# Reading a minibinder interface on the head-to-tail stopper

Our target was the head-to-tail stopper.

Target sequence: MLPSFMAQPQTRKRYPLVSDHGSEVRDWAADPDEATFYGSVQPGTGTEDVVNRNGREIVKTVWAQPDSDVHDDDVVALPEGDFLVNGEPERWDTGVLDHMVIHLSRWEG

Starting minibinder: SLRMVLRAFKDMLEADSPDFVEDVKRFVRRAMEEDGSPEAQSLQILLFVDSPNQMKEFVEGAVAEAEKKLAQ

All the structures and all the gains or losses in binding were computed, and none was checked by experiment.

## 1. Q54I

We began with Q54I, which was predicted to weaken binding relative to the template, meaning the best design so far and here the starting sequence. On the binder's helix 4, Q54 had rested against target F5. Isoleucine might seem a natural partner for that ring, but the mutant could not be placed reliably on the target. Perhaps this position suited a polar side chain better.

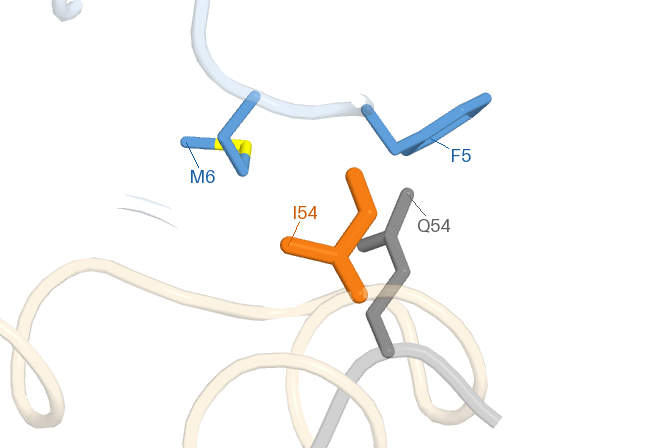
Q54I beside target F5 and M6, with the old side chain in gray, the new one in orange and target residues in blue. These views use one predicted model apiece and draw its polar contacts as dashes; only those that persist from model to model count as bonds in the text.

## 2. Q41L+A62R

With Q41L+A62R, predicted affinity was far lower. Binder Q41, on helix 3, had leaned on target W92, and A62, on helix 4, had met target L97. No dependable complex emerged. A long, charged arginine may have fitted badly where alanine had sat against a leucine, although the two mutations were not tested separately.

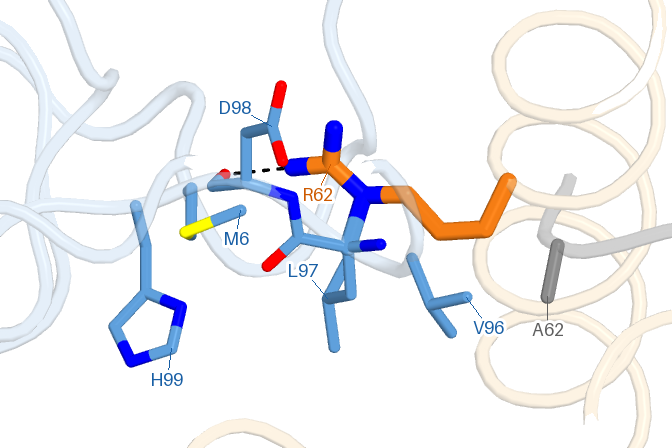
A62R near target M6, V96, L97 and H99.

## 3. I45Y+A66Q

I45Y+A66Q was predicted to weaken binding greatly. From helix 3, binder I45 had nestled among target M6, W63 and H99, whereas A66 on helix 4 had only grazed target V96. The new binding geometry was uncertain. Crowding by the larger tyrosine seemed the likelier cause, but the glutamine could have contributed.

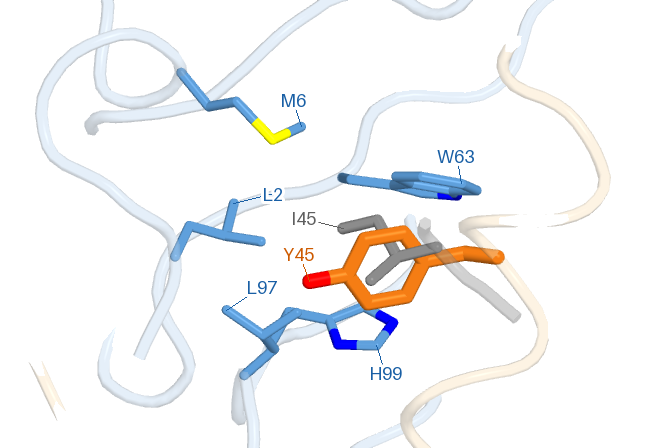
I45Y among target M6, W63, L97 and H99.

## 4. E39D+F58E

Next came E39D+F58E, with much lower predicted affinity. Binder E39, on helix 3, had hardly reached target T94, but F58 on helix 4 had covered target P3, F5, M6 and L97. Putting a carboxylate against that nonpolar patch would plausibly be costly. With paired mutations and no trustworthy structure, this remained an inference.

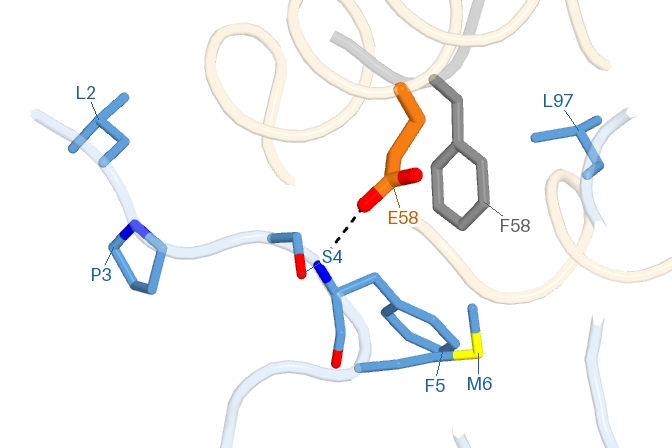
F58E facing target P3, F5, M6 and L97.

## 5. Q54F+E65R

Predicted affinity was lower for Q54F+E65R. In the template, binder Q54 had touched target F5, while E65, also on helix 4, had lain against target V96 and hydrogen-bonded to the backbone of target M1 and L97. The mutant's contacts could not be assigned with confidence. Arginine cannot accept hydrogen bonds as glutamate does, and another hydrophobic residue at 54 may also have hurt.

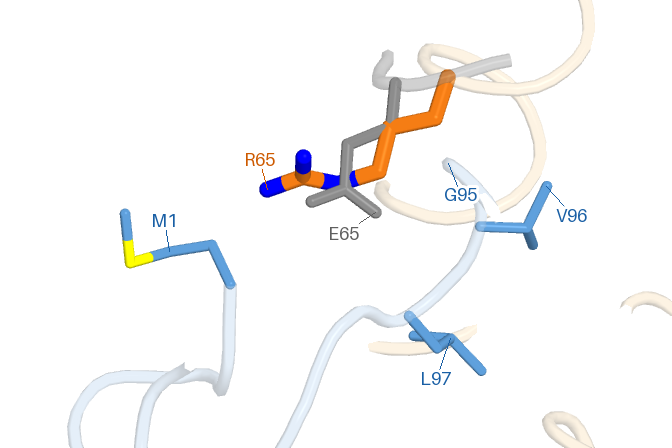
E65R alongside target M1, G95, V96 and L97.

## 6. F58N+K69T

F58N+K69T left predicted affinity about the same, so the starting sequence remained the template. Binder N58 merely skimmed the patch that phenylalanine had covered. Along helix 4, T69 touched target G95 and bonded to its backbone, replacing the lysine's bond to the backbone of target T94.

Elsewhere, binder L2 and L43 gained contact with target V96, and binder P38 with target T94. Binder E57 lost its packing against target P3 and F5, and E65 its bond to target M1. These shifts may have balanced out, suggesting that a ring at 58 was not essential.

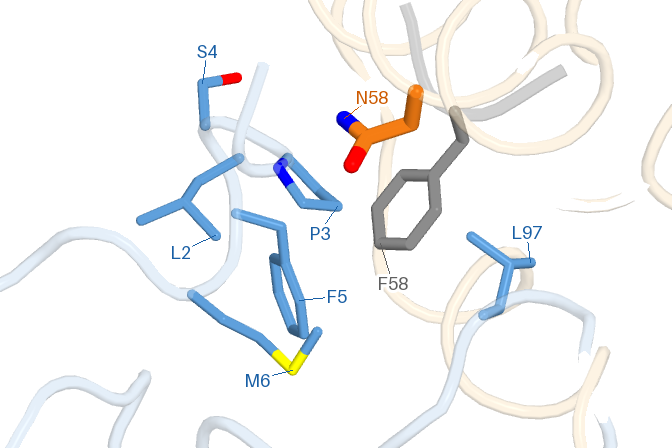
F58N with target P3, S4, F5, M6 and L97.

## 7. Q54S+E65N

Q54S+E65N was predicted to strengthen binding and became the template. Binder S54 gave up target F5 and only brushed target S4. Binder N65 stayed against target V96 and hydrogen-bonded to its backbone, in place of the bonds to target M1 and L97.

On helix 3, E39 now reached target V96, and Q44 gained a hydrogen bond to target T47 and contact with target W92. Meanwhile, binder E57 came away from target F5, and F58 from target L97. The shorter side chains may have let the binder settle more favorably, though neither could be credited alone.

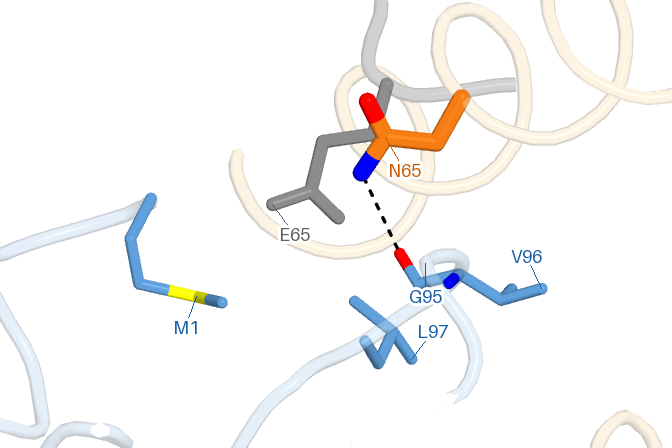
E65N next to target M1, G95, V96 and L97.

## 8. Q44L

On this new template, Q44L lowered predicted affinity sharply. Binder Q44 had done two jobs, lying against target W63 and W92 while hydrogen-bonding to target T47 and H99. Leucine offers a nonpolar surface but cannot make those bonds, which probably mattered, although no reliable bound arrangement was available to inspect.

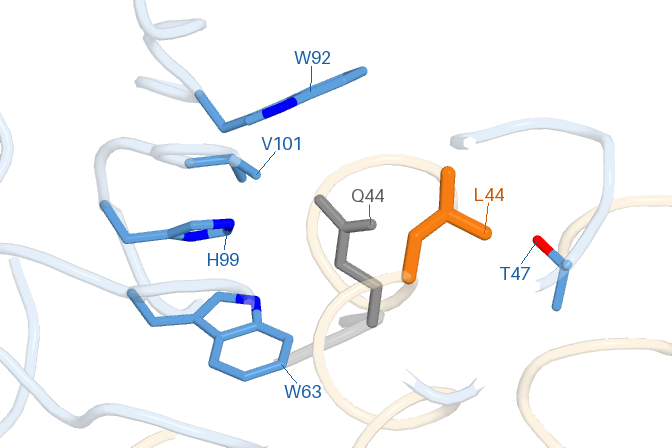
Q44L amid target T47, W63, W92 and H99.

## 9. E39L+N65Q

For E39L+N65Q, the prediction was much weaker binding. Both binder positions still touched target V96, and the longer Q65 moved its backbone hydrogen bond from target V96 to L97. Binder S54 also picked up target F5.

The more telling change lay at binder Q44, which lost its bonds to target T47 and H99 and its contact with target W92. One or both mutations may thus have acted at a distance, by altering how helix 3 sat.

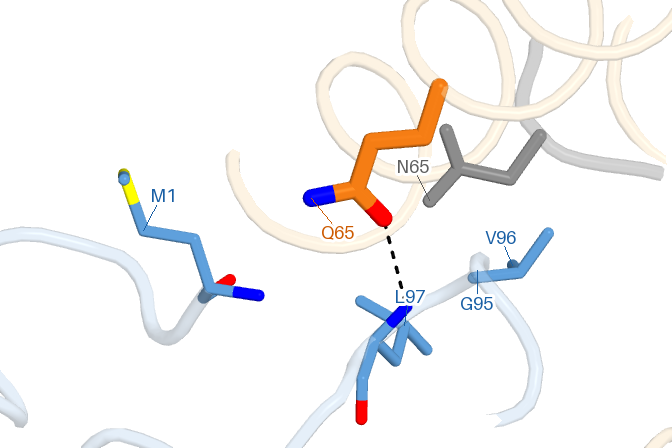
N65Q beside target M1, G95, V96 and L97.

## 10. L43T

L43T brought a large drop in predicted affinity. Binder L43 had made only glancing contact with target V96 and L97, and the mutant had no convincing placement, so the contacts did not explain the result. Threonine is more polar and less suited to helices than leucine, and may have unsettled helix 3 itself.

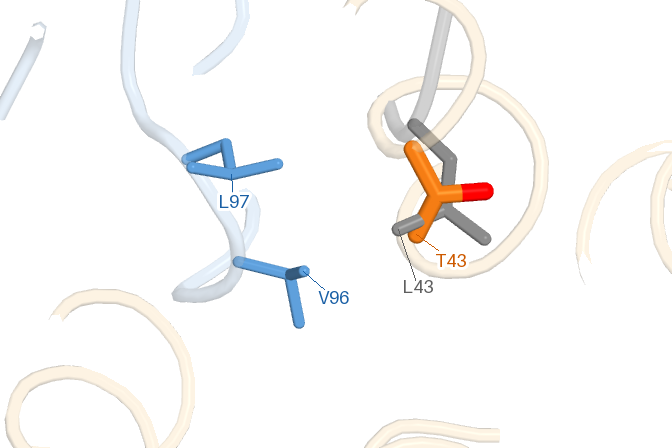
L43T near target V96 and L97.

## 11. I45P

Binding was predicted to be far weaker with I45P. Binder I45 had filled the space between target M6, W63, L97 and H99, and the proline design yielded no credible complex. Proline lacks the backbone hydrogen that a helix needs, so it probably distorted helix 3 as well as removing a well-fitted side chain.

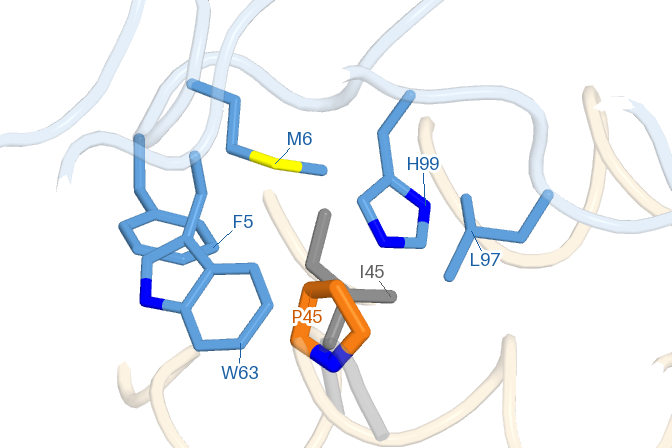
I45P surrounded by target F5, M6, W63, L97 and H99.

## 12. G61M

G61M gave higher predicted affinity and was carried forward. Binder G61, on helix 4, had scarcely met target V96, whereas methionine reached across to target P3. Binder S54 also gained a hydrogen bond to target S4, and K69 gained contact with target V96. The flexible, nonpolar side chain likely filled unused space, and replacing glycine may have steadied the helix.

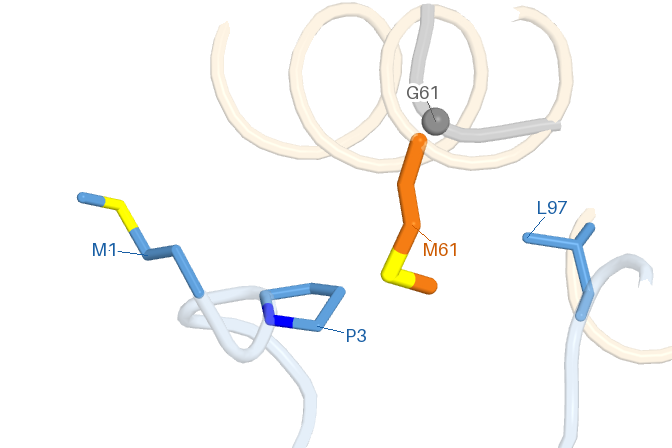
G61M with target M1, P3 and L97.

## 13. L46W

With L46W, predicted affinity fell far below the template's. Binder L46, on helix 3, had sat against target L97, one leucine on another. Where the tryptophan went could not be established, but its broad, rigid rings may simply have been too large for that space.

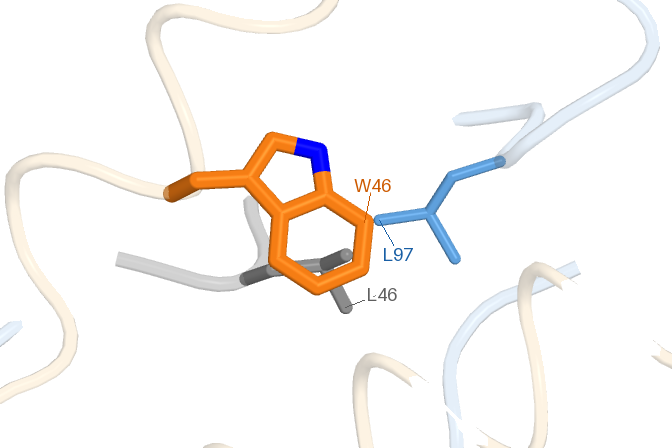
L46W opposite target L97.

## 14. F58L

F58L was predicted to strengthen binding, and the mutation joined the template. Binder F58 had contacted target P3, F5 and M6. Leucine kept the first two and exchanged M6 for target L97, which binder M61 now reached as well. A smaller hydrophobic residue apparently preserved the nonpolar contact while letting helix 4 fit more closely around that target leucine.

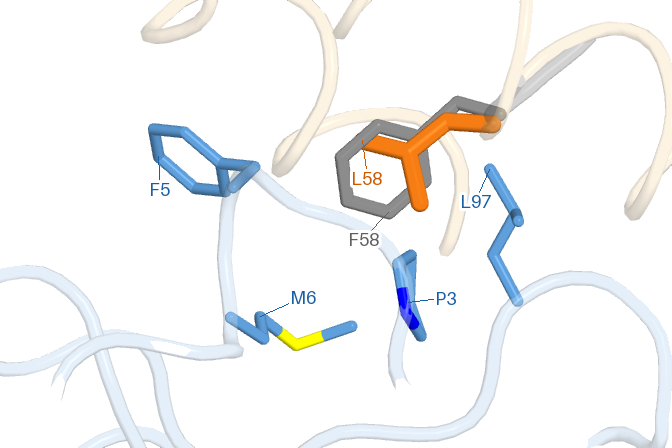
F58L against target P3, F5, M6 and L97.

## 15. L2Q

Predicted affinity was essentially unchanged by L2Q, and the template was kept. This binder position, on helix 1, lay at the very edge of contact with target V96 both before and after the mutation. It seemed too peripheral for the added polarity to matter.

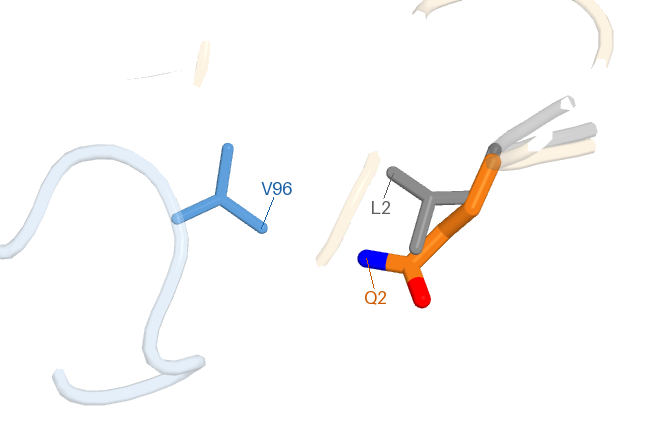
Binder mutation L2Q near target V96.

## 16. F48W

F48W made no appreciable difference to predicted binding and was not retained. On helix 3, F48 had lain across target G46, T47 and W63. Tryptophan kept target G46 and W63 and traded T47 for target Q42, while binder Q44 lost its hydrogen bond to target T47. There appeared to be room for a larger ring, but no net benefit.

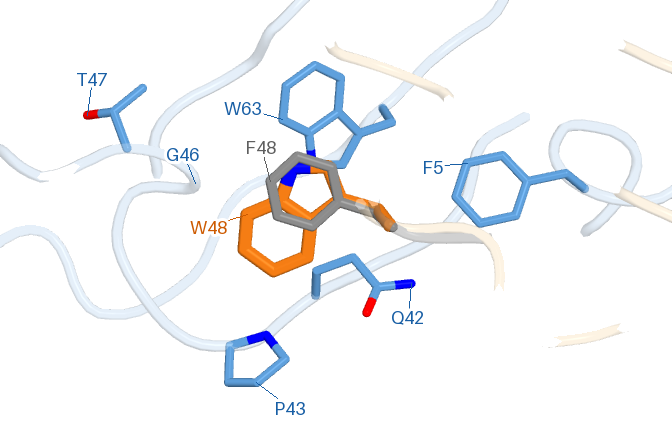
F48W beside target Q42, G46, T47 and W63.

## 17. Q41Y+S42Y

Q41Y+S42Y lowered predicted affinity. Binder Y41 rested on target W92, as glutamine had. Its neighbor Y42 touched target T94 and V96 but lacked the serine's hydrogen bond to T94. Binder E39 also parted from target V96, and I45 from target L97. The extra bulk on helix 3 may have displaced useful contacts, though each tyrosine's share was unknown.

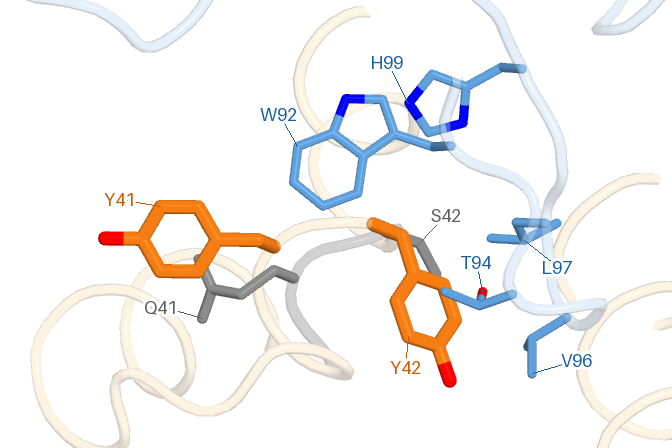
Q41Y+S42Y with target W92, T94, V96 and L97.

## 18. Q44F

Q44F was predicted to weaken binding severely. Where binder Q44 had bonded to target T47 and H99 and lain against both tryptophans, phenylalanine made only faint contact with target H99. Binder S42 shifted from target T94 to G95 and the backbone of V96, binder P38 gained target T94, and binder I45 lost target F5. As with leucine, a nonpolar side chain seemed unable to replace glutamine's hydrogen bonds, even among aromatic neighbors.

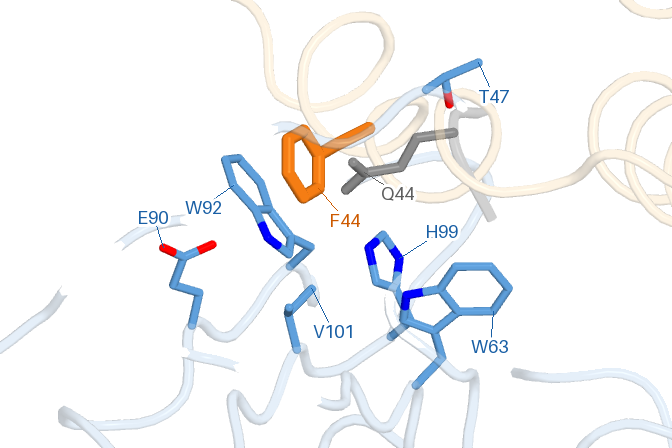
Q44F among target T47, W63, W92 and H99.

## What this target wanted from a binder

The best design overall carried Q54S+F58L+G61M+E65N, and its predicted affinity was far higher than that of the start. All four mutations lay on helix 4, and the interface was modelled with confidence.

Final sequence: SLRMVLRAFKDMLEADSPDFVEDVKRFVRRAMEEDGSPEAQSLQILLFVDSPNSMKELVEMAVANAEKKLAQ

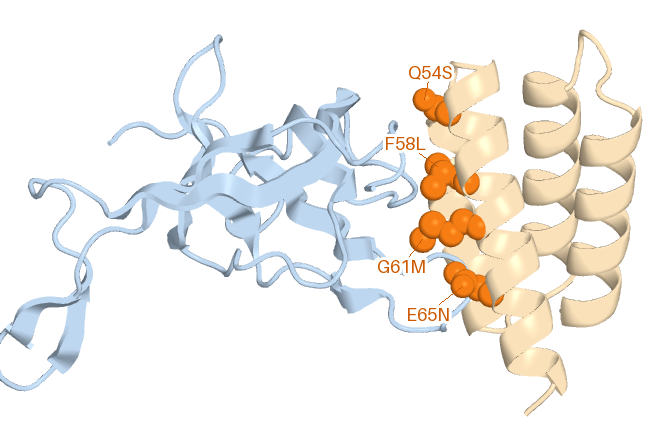
The whole final complex, with the target in pale blue, the binder in pale orange and the side chains changed by Q54S+F58L+G61M+E65N as orange spheres.

On the binder's helix 3, the predictions favored glutamine at 44, bonding to target T47 and H99 beside W63 and W92. They also favored medium-sized aliphatic residues, with I45 among target F5, M6, W63, L97 and H99, L46 against target L97, and L43 in a possible supporting role. Either phenylalanine or tryptophan served at binder position 48, and the small S42 supplied a hydrogen bond to target T94.

On helix 4, they favored leucine at 58 and methionine at 61, which joined the small A62 around target L97. Short polar residues did well as a pair on either side, with binder S54 bonding to target S4 and binder N65 to the backbone of target V96.

The predictions argued against nonpolar replacements at binder position 44, threonine at 43, proline at 45, tryptophan at 46 and isoleucine at 54. Paired mutations suggested, less firmly, avoiding charge at 58 and 62 and bulky rings at 41, 42 and 45. The favored binder matched its nonpolar side chains to the available space and kept the hydrogen bonds between and around them.